# A helical minibinder against a CopG family protein

Let's begin with the surface our binder covers. The target, a ribbon-helix-helix protein of the CopG family from Pseudomonadota, offers two helices and the loop between them. Each helix displays a tryptophan among leucines and alanines, with charged residues alongside.

Here is the target: MSTTTIRIEEALKARIAAAAERVGKSSHAFILDALSDTVERVEMDEELHRLADERWAALMQTGESVSWTDAKAYLLARAAGKKPRRPSARKPVR

And here is our starting minibinder, 92 residues in four helices: SLLDLVKRLAKLIEEALNDKKFQDAARKAILEGTKETIKEFKSLAVDLGKKLVEEIKKVIPDPEIDKEMIPILKEVIFNAAYDQQDKELLNQ

Every structure and binding effect you will meet is computed, and none is a laboratory measurement. Each design makes one or more swaps in the incumbent, the best binder so far.

## E14Y

We start in binder helix 1 with E14Y, and predicted affinity falls sharply. The glutamate lies against target W68, hydrogen bonds to it, and forms a salt bridge with target K72. The variant cannot be placed reliably, so we can only infer that losing the charge or adding a bulky ring is costly.

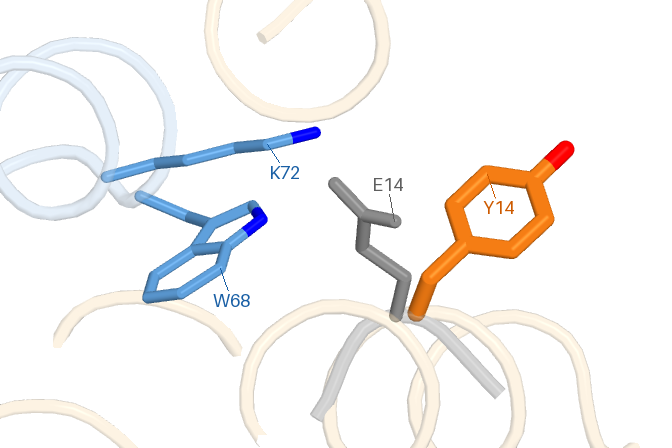
E14Y overlaid on the earlier pose near target W68 and K72, with the old side chain gray, the new one orange and target residues blue. The close-ups each come from a single predicted structure, whose polar contacts are dashed; some don't hold up in repeat predictions, and the text doesn't count them.

## Y82R

In helix 4, Y82R is predicted to bind more weakly. The tyrosine rests on target L59 and S65, whereas arginine finds no lasting partner, and binder D83 stops packing against target S67. A flat ring probably covers this patch better than a flexible, charged chain.

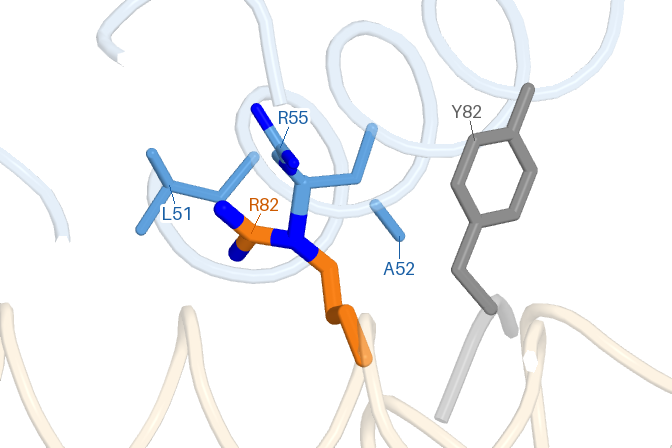
Y82R near target L51, A52 and R55, with the old binder overlaid on the new pose.

## R27K

R27K, in helix 2, ranks about the same. Neither side chain holds on to the target. Elsewhere, binder N79 meets target S65, while binder D83 loses a hydrogen bond to the backbone of target W68. We keep the starting design.

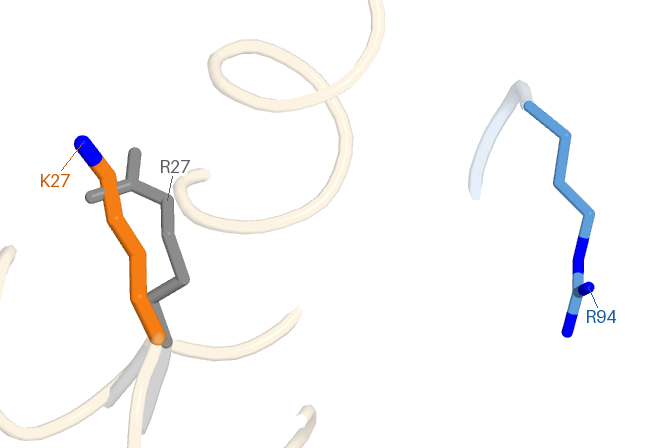
R27K, shown with target R94.

## E14I

Back in helix 1, E14I brings a large predicted loss. Again we have no trustworthy pose. Isoleucine is smaller than tyrosine, so ring bulk cannot explain both results. What they share is removal of the carboxylate that engages target W68 and K72.

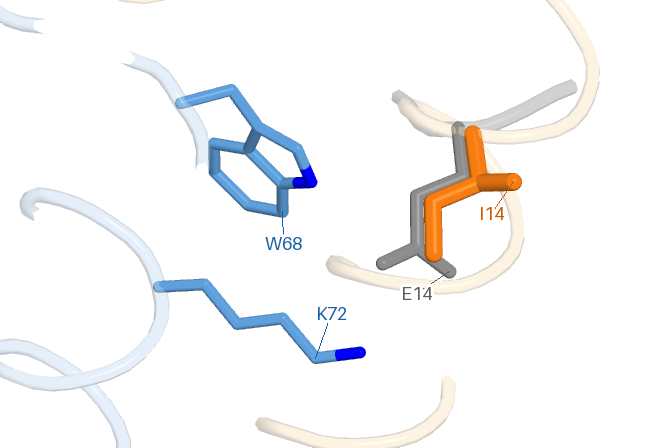
E14I overlaid on the earlier pose, beside target W68 and K72.

## V46F

V46F, in helix 3, is predicted to destabilize the complex severely. The valine sits against target L48 and H49, and the variant has no dependable placement. Perhaps the helices approach too closely here to admit a phenyl ring.

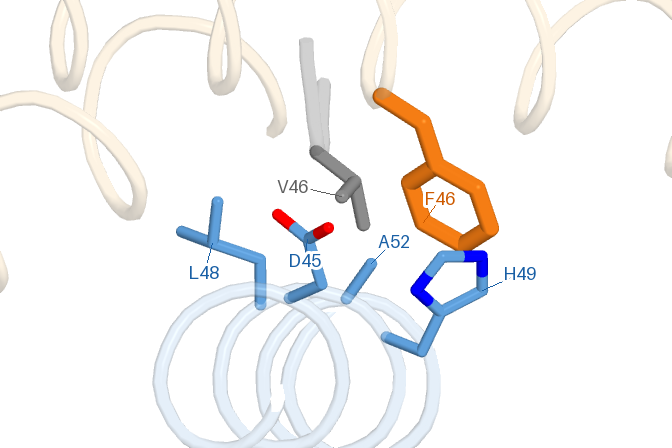
V46F among target D45, L48, H49 and A52.

## L31E and K57H

Now take L31E in helix 2 with K57H in helix 3: predicted affinity hardly moves. Binder position 31 has no regular target contact either way. Histidine gives up the lysine's salt bridge to target E40, suggesting that this pairing is dispensable. The starting design remains the incumbent.

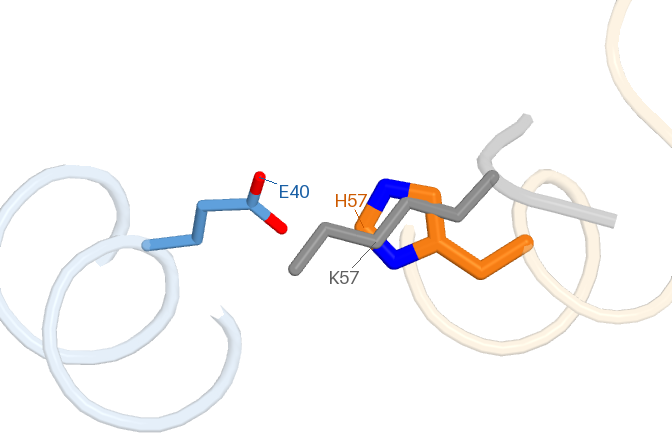
K57H, shown with target E40.

## V76I and D86K

Together, V76I and D86K in helix 4 are predicted to bind more tightly. The valine touches target W68 and A71; isoleucine, one carbon larger, touches W68 and L75. At binder position 86, a salt bridge with target R90 gives way to lysine packing against target P92.

The binder also shifts, bringing its I30 onto target W56 and its I70 and K74 to target L48, while a few other contacts lapse. Better nonpolar packing may be the reason, but we cannot credit either swap alone. Both go forward in the new incumbent.

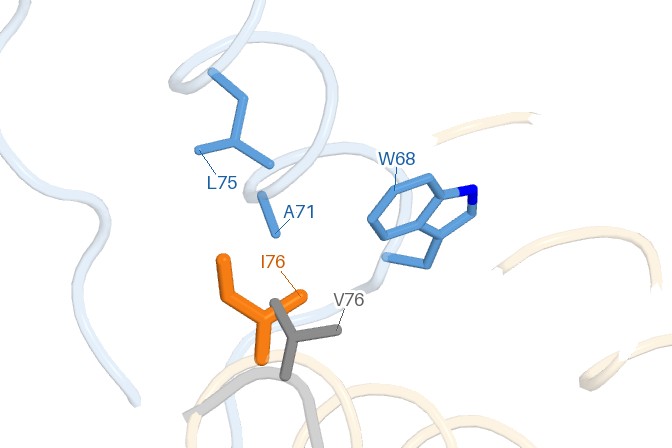
V76I beside target W68, A71 and L75.

## L90K

Near the end of helix 4, L90K ranks far worse. In the incumbent, this leucine lies against target V93 and makes a backbone hydrogen bond to target R94. With lysine, both disappear. It seems a nonpolar side chain helps hold the target's tail where that bond can form.

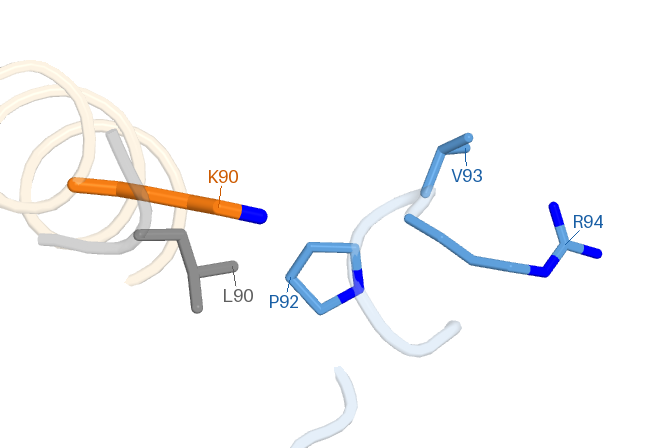
L90K next to target P92, V93 and R94.

## Y82K

With Y82K, predicted affinity falls steeply. The incumbent's tyrosine touches target W56, L59, G63 and P92, linking helix, loop and tail. The lysine variant yields no reliable structure, but as with arginine, a charged chain looks like a poor substitute for the ring's broad surface.

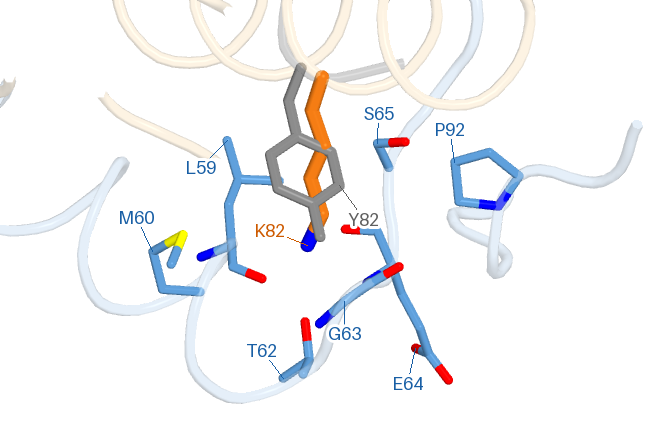
Y82K overlaid on the earlier pose, near target L59, M60, G63 and P92.

## I72E

I72E, also in helix 4, leaves predicted binding essentially unchanged. The isoleucine has no consistent partner in the incumbent, while glutamate forms salt bridges with target R78 and R86. Why no benefit? Pairing charges means stripping water from them, which may cancel the reward, and some contacts with target L48 are lost too. We leave this swap behind.

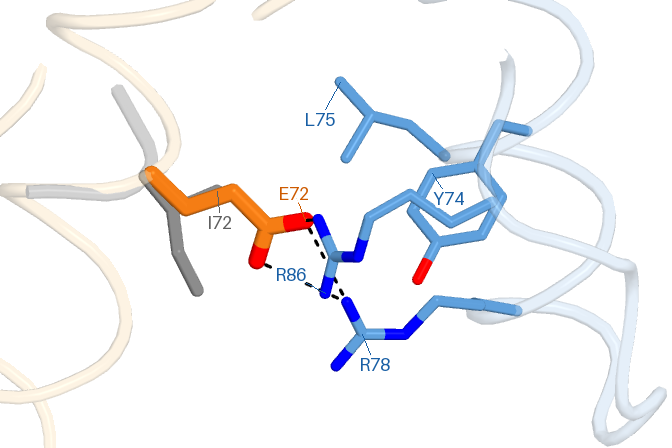
I72E with target Y74, L75, R78 and R86.

## E14S and N79M

Combining E14S in helix 1 with N79M in helix 4 gives a predicted loss. Serine still hydrogen bonds to target W68, but lacks the glutamate's packing and its salt bridge to target K72. Methionine stays against target S65 and V66, but loses the asparagine's hydrogen bond to the V66 backbone. Each swap removes a polar interaction, and either could be responsible.

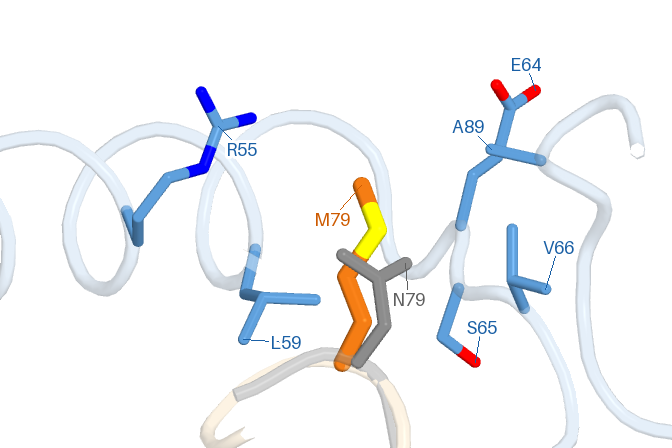
N79M near target E64, S65 and V66.

## K74M

K74M, in helix 4, is predicted to stabilize the complex greatly. The lysine touches target L48 and A52 and hydrogen bonds to the L48 backbone. Methionine gives up that bond, keeps both neighbours and adds target L51. Nearby, binder I76 reaches target A71 and binder F78 reaches target L59, although some contacts elsewhere drop away.

Methionine is long and flexible like lysine, so it plausibly fills this nonpolar patch without the cost of burying a charge. This design becomes the incumbent.

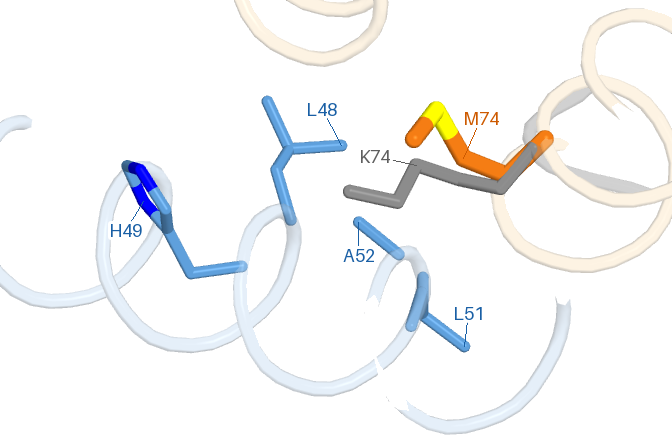
K74M among target L48, H49, L51 and A52.

## L2A

At the start of helix 1, L2A makes no real difference to the ranking. Leucine leans on target A79, which alanine only grazes, and binder D83 gains a hydrogen bond to target S65. The leucine's contact probably contributes little, though the incumbent retains it.

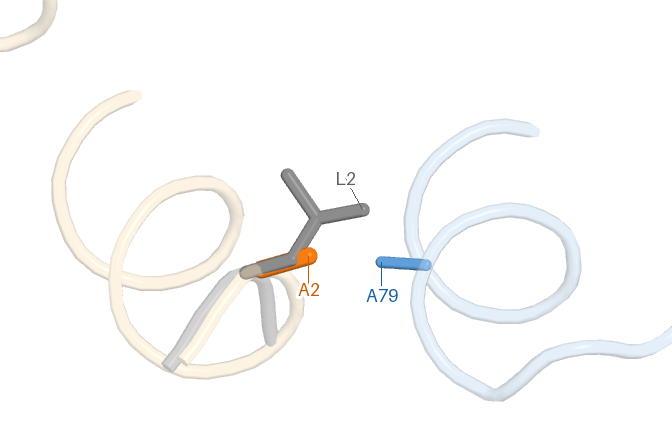
L2A opposite target A79.

## E14I and Y82L

The design carrying E14I and Y82L is predicted to bind far more weakly. It replaces both the glutamate facing target W68 and K72 and the ring now facing target L59, M60, G63 and P92, and no credible pose emerges. Because E14I alone is so damaging in the starting design, we learn little about leucine at binder position 82.

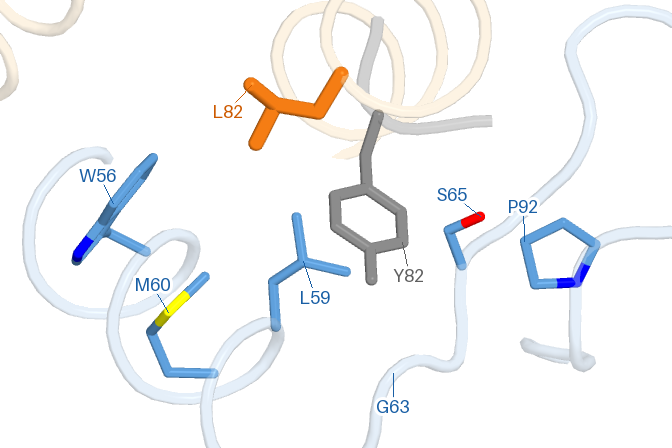
Y82L near target L59, M60, G63 and P92.

## P71S and N79K

P71S with N79K, both in helix 4, ranks worse. Proline sits against target L51, and serine scarcely reaches it. Lysine keeps the asparagine's packing against target S65 and V66 but loses its hydrogen bond to the V66 backbone, just as methionine does. That pattern suggests the bond matters, although neither design isolates it.

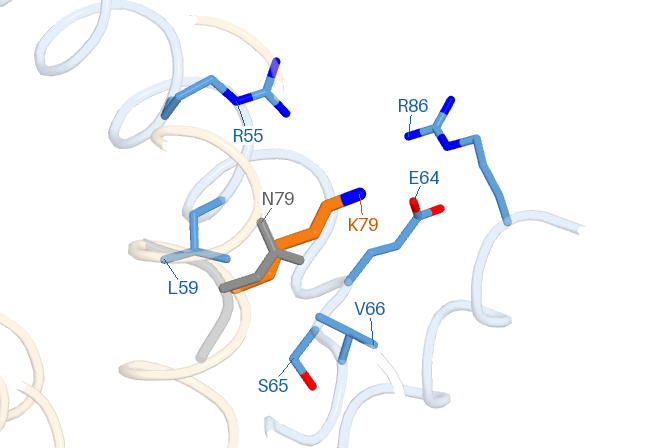
N79K beside target E64, S65 and V66.

## L9I and Y82Q

Pair L9I in helix 1 with Y82Q, and we get a large predicted loss. Neither residue at binder position 9 engages the target steadily. Glutamine touches target L59 and S65 but misses the tyrosine's other partners, M60, G63 and P92. Given the single swaps at binder position 82, the missing ring is the likelier cause, though L9I could affect the binder's own packing.

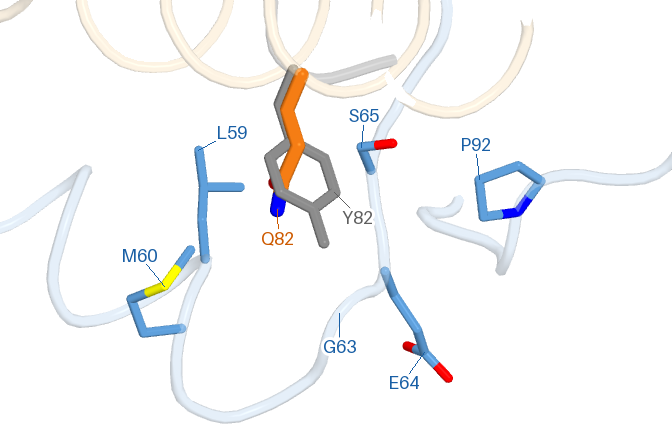
Y82Q with target L59, M60, G63, S65 and P92.

## What this target wants

The best design overall carries K74M, V76I and D86K, and is predicted to bind far more tightly than the start.

Here is its sequence: SLLDLVKRLAKLIEEALNDKKFQDAARKAILEGTKETIKEFKSLAVDLGKKLVEEIKKVIPDPEIDKEMIPILMEIIFNAAYDQQKKELLNQ

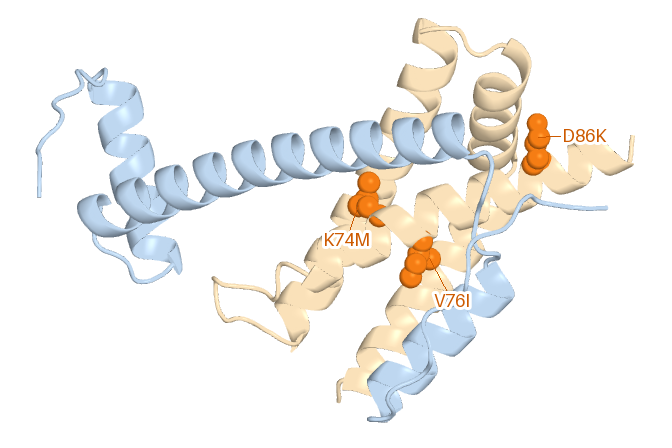
The whole final complex, with the target pale blue, the binder pale orange and the side chains changed by K74M, V76I and D86K as orange spheres.

So what do the predictions favor? Along the target helix bearing L48, L51, A52 and W56, they favor nonpolar side chains of suitable size: methionine over lysine at binder position 74, and compact valine over phenylalanine at 46. Binder F41 and F78 help cover target W56, though no swap tests them.

Around target W68, they favor glutamate at binder position 14, which also pairs with target K72. Binder I76, against target W68 and L75, and binder K86, against target P92, are supported only as a pair. For the target's loop and tail, the preferences are tyrosine at binder position 82, leucine at 90 and, less certainly, a hydrogen-bonding asparagine at 79.

The predictions argue against positive charges at binder positions 82 and 90, and against trading the carboxylate at 14 for a hydrophobic side chain. They are largely indifferent to the salt bridges removed at binder position 57 or added at 72. What they reward is a well-fitted nonpolar surface, supported by a few precisely placed polar groups.